The target is a CdiI immunity protein domain-containing protein from Acidobacteriota.

Target sequence: MLKRRAAVKKRYGRFFDQVSEILFRNDPIGINFEDNTDEYEPEVETILPRLSECNSHEDVLLVVHEEFRKWFNGDAGPRTNYTRISQEIWDAWQRSELKSKTWQ

Starting antibody Fv, with the heavy chain (HC) and light chain (LC) each numbered sequentially: VH: QVQLVQSGAEVVKPGASVKVSCKASGYIFGRSIYHWVRQAPGQGLEWIGSIINRLGNANYAQKFQGRATLTVDTSISTAYMELSRLRSDDTAVYYCTRWDFDGEHQDKVWGKGTTVTVSS VL: DIVMTQTPLSLSVTPGQPASISCKSSQSLRFSDGDTELSWYLQKPGQSPQSLIYKLSNRYSGVPDRFSGSGSGTDFTLKISRVEAEDVGVYYCGQDFDSVKTFGSGTKVEIK

This is the structural model for those sequences.
């Protein structure tokens, strides 16, 4: 678990932290405290490798919701809870250098 | 290992309210959801609702909407279930169960139950 | 709410023989990622429930490998390959697919 997360952090660099911040700030499950900024890193770890397959915000929404459902089952809530998060991730992905590198 | 310690048995009159507590002890990880399940004498399991650890986001079975209130006090790692306007068919053992969503803590840990008897 | 229908109501099993418990949901419990969000629980006499199986077929830590879960999107089976005395109790299926959880009515397993 920790080894895999470290590998994803290394591969994605600052983008990992950016997506982690998006999830923490939006807190779709409601588990955050003021000082647990890493609480959604498990979801970041599984979302990031799937972004290279995405061609739209809607693809990102599906990926994000699926990964949250894998962790939380039905307690993740409906897909519509993830619309803003997925748009923010999509926008960040489109601006990243990693999009062009990852697809190569 | 996480253990759930529930408050003691209650005998209450119809029309009153009851508040059952569920305190988590041992290793406590932050990614958890508390669920409440009851079991009337000789009957099966009936889900009441769930609450996420901190924000008071709660889901309820339709049967309990408006009567049950779930809360969490994260400072003392304690979940609460309050049931109002009690009637005799609310007599049951009330269980809390904590669902941990970390790889090492995938288990649902169950409390030992709190017997609530509604008697006139 | 998702209705969970469980059969049989009770089983009487000779020690060492297999047992099979059926559970049926009113709608598919399969999510788009391929996971089927069904759990199995055991309540031994005088005890609180304990969790056995999550996501259709995954055993929790400490659950013996004689327990196995299987099924489709709406039809599910818990099998005990060789029933032991410690397996006595009431077995429940429950769905984790929705935020509003529901259980089957229970199957009592006894040794004859």
């Amino acid at each position: 678990m920790l080894k895999r997360r470290a590998a994803v952090k290394k591969r994605y660099g600052r983008f990992f932290d950016q997506v982690s911040e998006i999830l923490f700030r939006n807190d779709p499950i409601g588990i955050n405290f003021e000082d647990n900024t890493d609480e959604y890193e498990p979801e970041v770890e599984t979302i990031l490798p799937r972004l290279s397959e995405c061609n739209s915000h809607e693809d990102v929404l599906l990926v994000v919701h699926e990964e949250f459902r894998k962790w939380f089952n039905g307690d993740a809530g409906p897909r519509t809870n993830y619309t803003r998060i997925s748009q923010e991730i999509w926008d960040a992905w489109q601006r990243s250098e990693l999009k062009s590198k990852t697809w190569q | 290992q996480v253990q759930l310690v529930q408050s003691g048995a209650e005998v209450v009159k119809p029309g009153a309210s009851v508040k059952v507590s569920c305190k988590a002890s041992g290793y406590i990880f932050g990614r958890s959801i508390y669920h409440w399940v009851r079991q009337a004498p000789g009957q099966g399991l009936e889900w009441i609702g769930s609450i996420i650890n901190r924000l008071g986001n709660a889901n309820y079975a339709q049967k309990f909407q408006g009567r049950a209130t779930l809360t969490v006090d994260t400072s003392i790692s304690t979940a609460y279930m309050e049931l109002s306007r009690l009637r005799s068919d609310d007599t049951a053992v009330y269980y809390c169960t904590r669902w941990d969503f970390d790889g090492e803590h995938q288990d649902k840990v169950w409390g030992k139950g709190t017997t609530v008897t509604v008697s006139s | 709410d998702i209705v969970m229908t469980q059969t049989p109501l009770s089983l009487s099993v000779t020690p060492g023989q297999p047992a099979s418990i059926s559970c049926k949901s009113s709608q598919s419990l399969r999510f788009s990622d391929g996971d089927t969000e069904l759990s199995w629980y055991l309540q031994k006499p005088g005890q609180s429930p304990q969790s056995l199986i999550y996501k259709l077929s995954n055993r929790y830590s400490g659950v013996p490998d004689r327990f196995s879960g299987s099924g489709s999107g709406t039809d599910f089976t818990l099998k005990i390959s060789r029933v032991e005395a410690e397996d006595v109790g009431v077995y429940y299926c429950g769905q984790d697919f929705d935020s509003v959880k529901t259980f089957g009515s229970g199957t009592k397993v006894e040794i004859k």

All structures and binding effects here come from computed models of the complex, not from measurements.

Problem: In round 1, what does lengthening an acidic side chain in CDR-L3 with LC D96E do?

Solution: The substitution is predicted to be neutral. Like the aspartate, LC Glu96 rests against target Asn73 and forms a main-chain hydrogen bond with target Gly74, a bond that needs no particular side-chain length. HC His35 loses its hydrogen bond to target Asp75. The starting design stays.

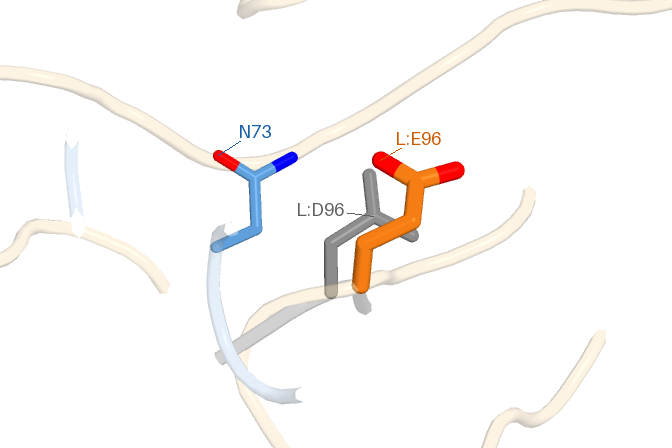
LC D96E beside target Asn73, with the old side chain in gray, the new one in orange and the target in blue. These views use one predicted model apiece and draw its polar contacts as dashes; only those that persist from model to model count as bonds in the text.

Problem: Round 2 pairs LC D33S in CDR-L1 with LC F97Y in CDR-L3. How does the design fare?

Solution: It is more likely to bind, by the model, and both substitutions are kept. Neither position changes partners: LC Ser33 still lies against target Glu66 and Lys70, and the LC Tyr97 backbone still bonds to target Arg69. Elsewhere, HC Gln106 gains hydrogen bonds to the backbone of target Lys70 and Trp71. The effect may be indirect, and neither substitution can be credited alone.

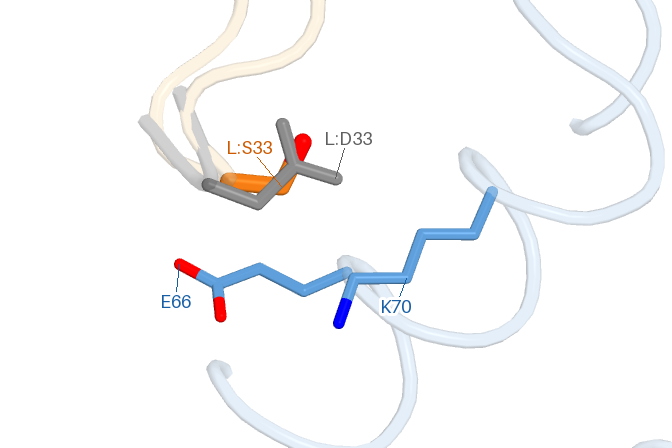
LC D33S with target Glu66 and Lys70.

Problem: What happens in round 3, when HC R54G removes a side chain from CDR-H2?

Solution: Predicted affinity is about unchanged, and the substitution is not kept. In the best design so far, HC Arg54 only grazes target Phe33, so there seems little to lose. Glycine sits loosely along target Gly30 to Phe33, while HC Leu55 gains a main-chain hydrogen bond with target Gly30.

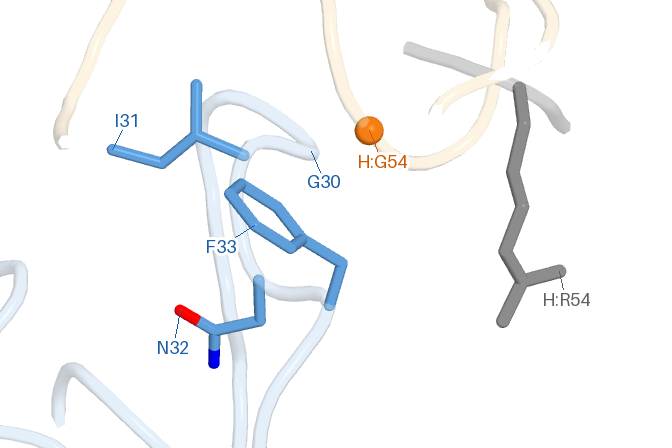
HC R54G near target Gly30 to Phe33, with the old binder laid onto the new pose.

Problem: Round 4 puts an aromatic ring in CDR-H1 with HC R31Y. What is the effect?

Solution: This is a large predicted loss, so arginine stays. HC Arg31 lies against target Ile31, Glu39, Pro42 and Phe72, bonds to the Glu39 backbone and forms a salt bridge with Glu43. Tyrosine keeps the backbone bond but offers target Glu43 only an uncharged hydrogen-bonding partner. HC Phe101 also loses target Phe72, and HC Gln106 loses its bonds to the target backbone. This acidic patch probably suits a flexible, positive side chain better than a rigid ring.

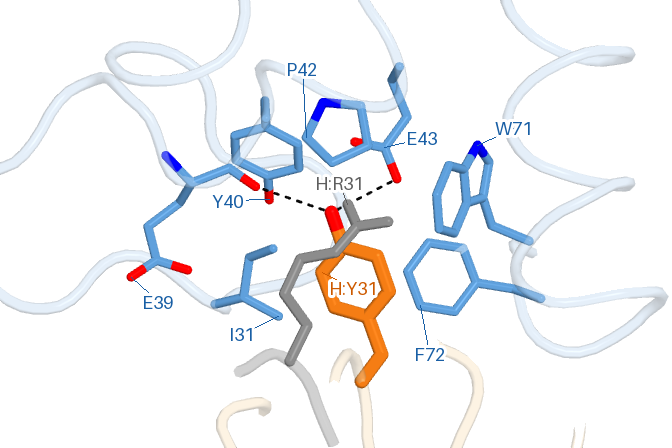
HC R31Y among target Ile31, Glu39, Pro42, Glu43, Trp71 and Phe72.

Problem: How does LC S99G, in CDR-L3, affect the design in round 5?

Solution: The predicted effect is negative, and serine is retained. Both residues merely brush target Gly74 and Asp75, so direct contacts do not explain the result. Elsewhere, LC Asp96 comes close to the like charge of target Asp75, LC Ser33 leaves target Lys70, and HC Gln106 loses its bonds to the target backbone. Glycine may let the loop settle less favorably.

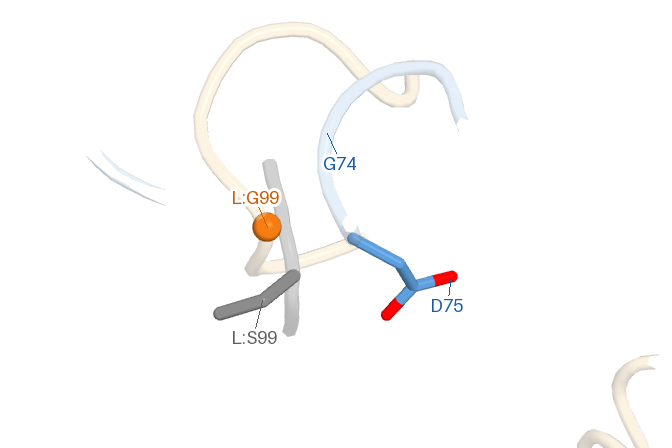
LC S99G beside target Gly74 and Asp75.

Problem: Round 6 combines HC R31I with LC E37S in CDR-L1. What follows?

Solution: Predicted affinity decreases, and both are dropped. HC Ile31 touches target Trp71 and Phe72 but cannot replace arginine's salt bridge to target Glu43. LC Ser37 trades glutamate's salt bridge with target Arg69 for a hydrogen bond and no longer reaches target Asn73. The binder shifts, bringing HC Ile33 and Ile52 onto target Phe72. Lost charge pairing is a plausible cause, though each substitution's share is unknown.

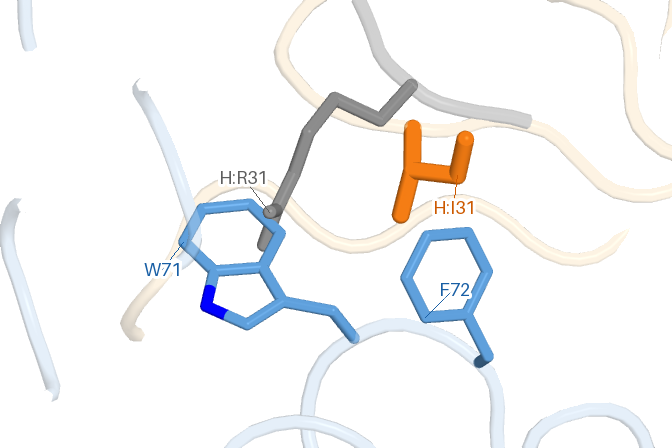
HC R31I with target Trp71 and Phe72, with the old binder laid onto the new pose.

Problem: What comes of HC R54Y together with HC F101W, in CDR-H3, in round 7?

Solution: The pair is predicted to be deleterious and is set aside. HC Tyr54 settles against target Ile31 and Phe33, where arginine had hardly any contact. However, HC Trp101 touches only target Trp71, whereas phenylalanine also reached Phe72. HC Arg31 loses target Ile31, and HC Gln106 again loses its bonds to the target backbone. The new rings may displace their neighbors, but neither is tested alone.

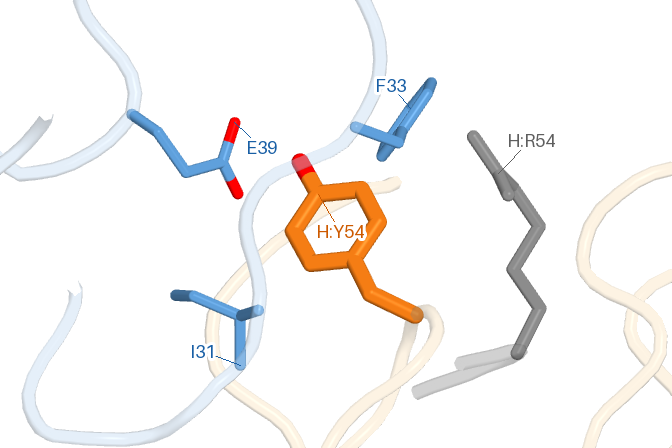
HC R54Y near target Ile31, Phe33 and Glu39, with the old binder laid onto the new pose.

Problem: Round 8 makes HC I52S in CDR-H2 and HC Q106W in CDR-H3. How does the design respond?

Solution: The result is a predicted gain, and both are carried forward. HC Ile52 leaned on target Ile29 and Ile31, whereas serine hydrogen-bonds to the backbone of target Ile29 and Gly30. HC Asn53 and Arg54 add main-chain bonds to target Gly30, suggesting that a small polar residue lets the loops fit closely.

HC Trp106 gives up glutamine's hydrogen bonds to target Lys70, Trp71 and Asn73 and instead lies against Trp71. The pair comes out ahead despite other losses, including the salt bridge from LC Glu37 to target Arg69, but the credit cannot be divided.

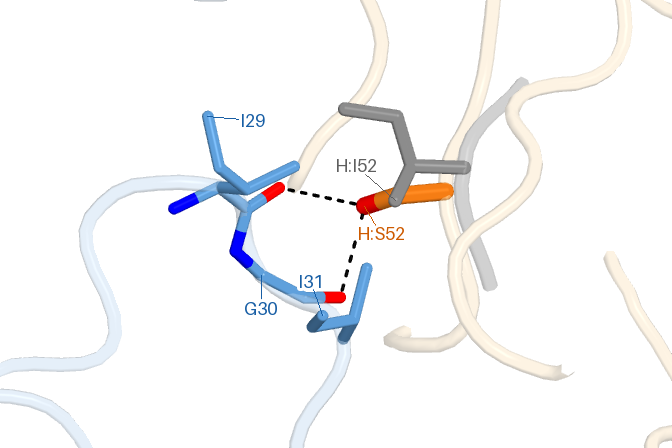
HC I52S with target Ile29, Gly30 and Ile31.

Problem: In round 9, what does adding a side chain to CDR-H1 with HC G30L do?

Solution: The design is about as likely to bind as before, by the model, and glycine stays. Glycine skims target Ile31 and Glu39, and leucine only skims Glu39, apparently finding no hydrophobic surface to cover. HC Arg31 picks up contact with target Trp71, without evident benefit.

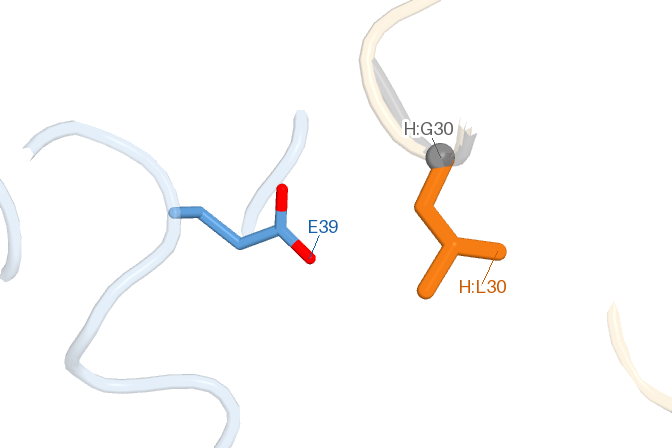
HC G30L near target Glu39.

Problem: Round 10 changes CDR-L1 with LC S32W and LC E37R. What is the outcome?

Solution: Predicted affinity decreases sharply, and neither is kept. Beforehand, LC Ser32 hydrogen-bonds to target Glu66 and LC Glu37 touches target Asn73. The variant cannot be placed reliably on the target, so its contacts are unknown. Tryptophan may be too bulky here, and arginine may repel target Arg69, but both ideas are conjecture.

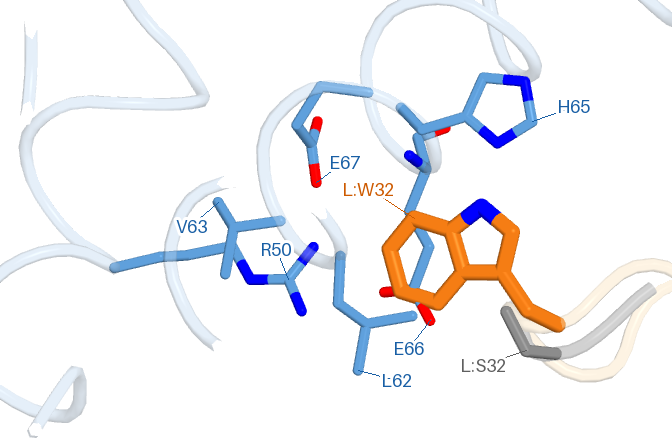
LC S32W near target Leu62, His65, Glu66 and Glu67, with the variant laid onto the earlier design's pose.

Problem: Round 11 repeats HC R54G, now alongside HC Ser52 and Trp106. What does it do here?

Solution: It is predicted to be beneficial and joins the best design so far. HC Arg54 had a salt bridge with target Asp27 and a main-chain bond with target Gly30, while glycine only lightly touches target Gly30 to Phe33. HC Asn53 loses its bond to target Gly30 too, but HC Leu55 gains main-chain bonds with target Gly30 and Asn32.

Glycine's flexibility may allow better backbone pairing. Since the same substitution was neutral in round 3, its value appears to depend on the round 8 changes, plausibly the nearby serine.

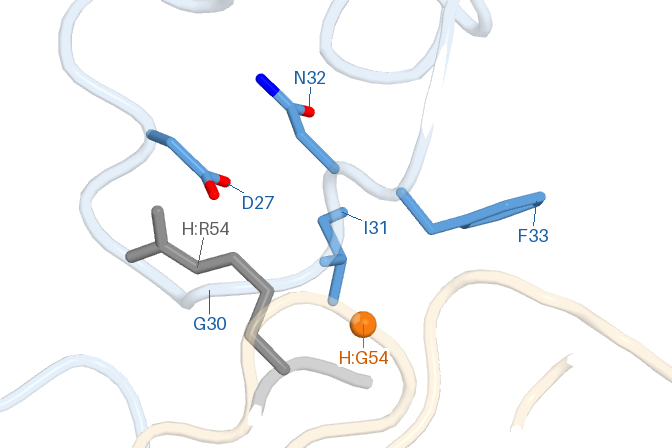
HC R54G with target Asp27 and Gly30 to Phe33.

Problem: What does placing a positive charge in CDR-H2 with HC L55K do in round 12?

Solution: The predicted effect is neutral, so leucine remains. Lysine makes the same main-chain bonds with target Gly30 and Asn32 and likewise rests on Asn32. This position seems to work mainly through its backbone.

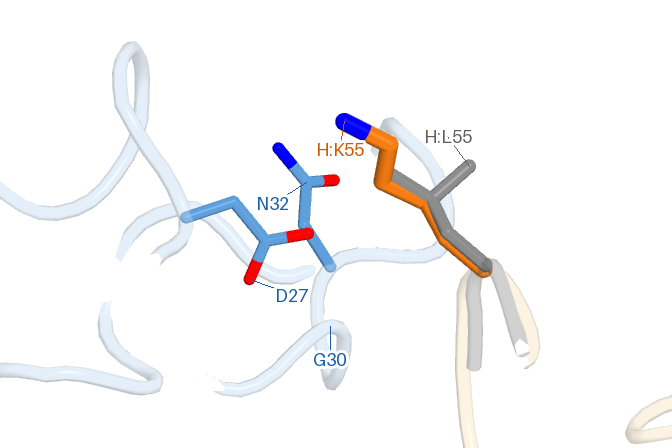
HC L55K with target Asp27, Gly30 and Asn32.

Problem: Round 13 combines HC L55K with LC S33D, which restores the starting aspartate. How does it compare?

Solution: There is no clear predicted gain or loss, and neither is adopted. HC Lys55 keeps the main-chain bond to target Gly30 and touches target Asn32 without bonding to it. LC Asp33 contacts target Glu66 and Lys70, where serine at this stage reaches only Glu66. LC position 33 thus appears to tolerate either residue in this setting.

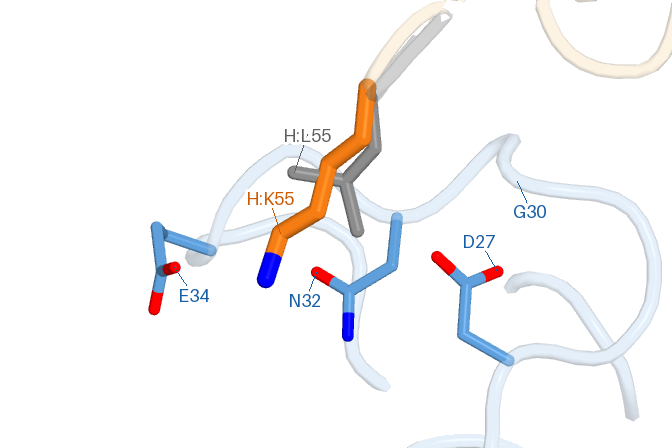
HC L55K near target Asp27, Gly30, Asn32 and Glu34.

Problem: In round 14, what is the effect of HC G103P in CDR-H3?

Solution: Predicted affinity increases, and proline is kept. Glycine had no consistent contact with the target, whereas HC Pro103 nestles against target Met1, Pro42 and Trp71. HC Phe101 exchanges target Met1 for Phe72, HC Asn57 bonds to the backbone of target Pro28, and LC Ser33 regains target Lys70. Proline's nonpolar ring probably suits this hydrophobic patch, and it may also steady the loop.

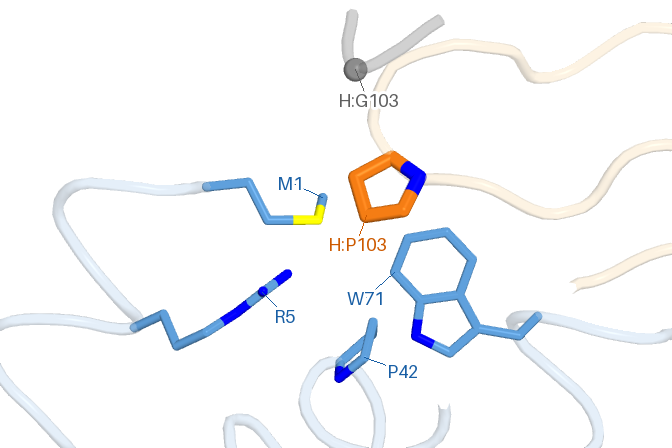
HC G103P with target Met1, Arg5, Pro42 and Trp71, with the old binder laid onto the new pose.

Problem: Round 15 brings together HC G30R and, in CDR-L1, LC F31Y. What results?

Solution: Predicted affinity holds about level, and neither is carried forward. Where glycine made only glancing contact, HC Arg30 meets target Phe33 and Asn36 and forms a salt bridge with target Asp35. LC Tyr31 keeps phenylalanine's contacts with target His65, Glu66 and Arg69 and adds a hydrogen bond to His65. The new polar contacts may only repay the cost of shedding water.

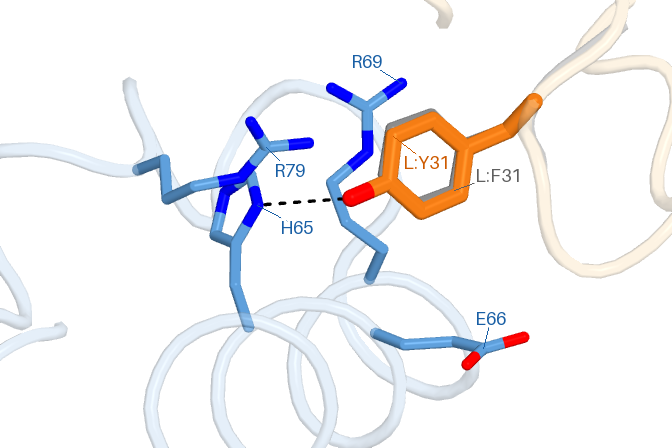
LC F31Y with target His65, Glu66, Arg69 and Arg79.

Problem: How does the design fare in round 16, with HC S32A in CDR-H1 plus HC L55K?

Solution: The pair is predicted to be neutral and is not kept. Serine and alanine alike scarcely reach target Ile31. HC Lys55 lies against target Gly30 and Asn32, keeping leucine's main-chain bond to the former but not the latter. These small changes seem to balance out.

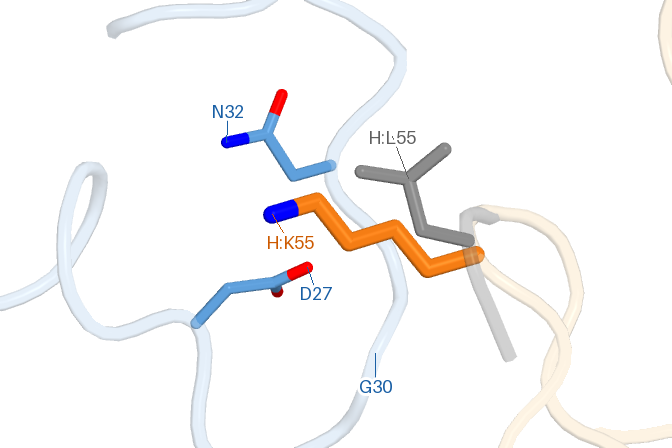
HC L55K beside target Asp27, Gly30 and Asn32.

The best design overall comes from round 14 and carries HC I52S, R54G, G103P and Q106W with LC D33S and F97Y. By the model, it is far more likely to bind than the starting design, and its interface is predicted with confidence.

Final sequence: VH: QVQLVQSGAEVVKPGASVKVSCKASGYIFGRSIYHWVRQAPGQGLEWIGSISNGLGNANYAQKFQGRATLTVDTSISTAYMELSRLRSDDTAVYYCTRWDFDPEHWDKVWGKGTTVTVSS VL: DIVMTQTPLSLSVTPGQPASISCKSSQSLRFSSGDTELSWYLQKPGQSPQSLIYKLSNRYSGVPDRFSGSGSGTDFTLKISRVEAEDVGVYYCGQDYDSVKTFGSGTKVEIK

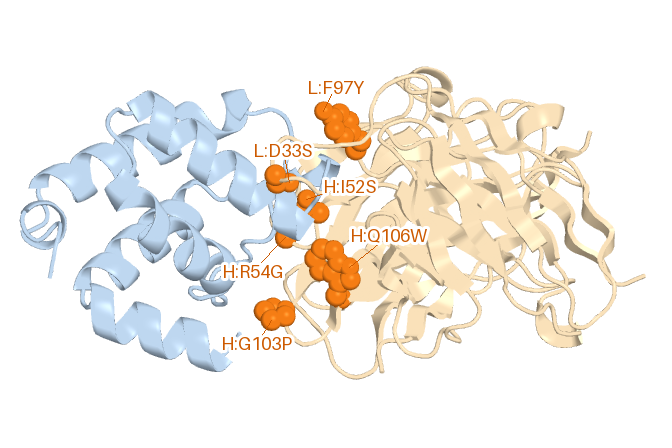
The final complex, with the target in pale blue, the binder in pale orange and the side chains that differ from the start as orange spheres.

The predictions favor a long, positive side chain at HC position 31, where arginine pairs with target Glu43. Around target Trp71 they favor nonpolar rings: HC Pro103, supported by a substitution of its own, alongside HC Phe101 and Trp106. Along target Pro28 to Asn32 they favor hydrogen bonds to the backbone, with small residues at HC positions 52 and 54, while HC position 55 accepts leucine or lysine.

In the light chain, the favored design keeps a small hydrogen-bonding residue, LC Ser32, at target Glu66, and matches charges through LC Glu37 with target Arg69 and LC Lys101 with target Asp75, although that lysine is never varied.

The predictions disfavor tyrosine at HC position 31 and glycine at LC position 99. They also disfavor, as pairs, HC R31I with LC E37S, HC R54Y with HC F101W, and especially LC S32W with LC E37R. Larger side chains at HC position 30 bring no predicted gain in the variants tried, even when they add contacts.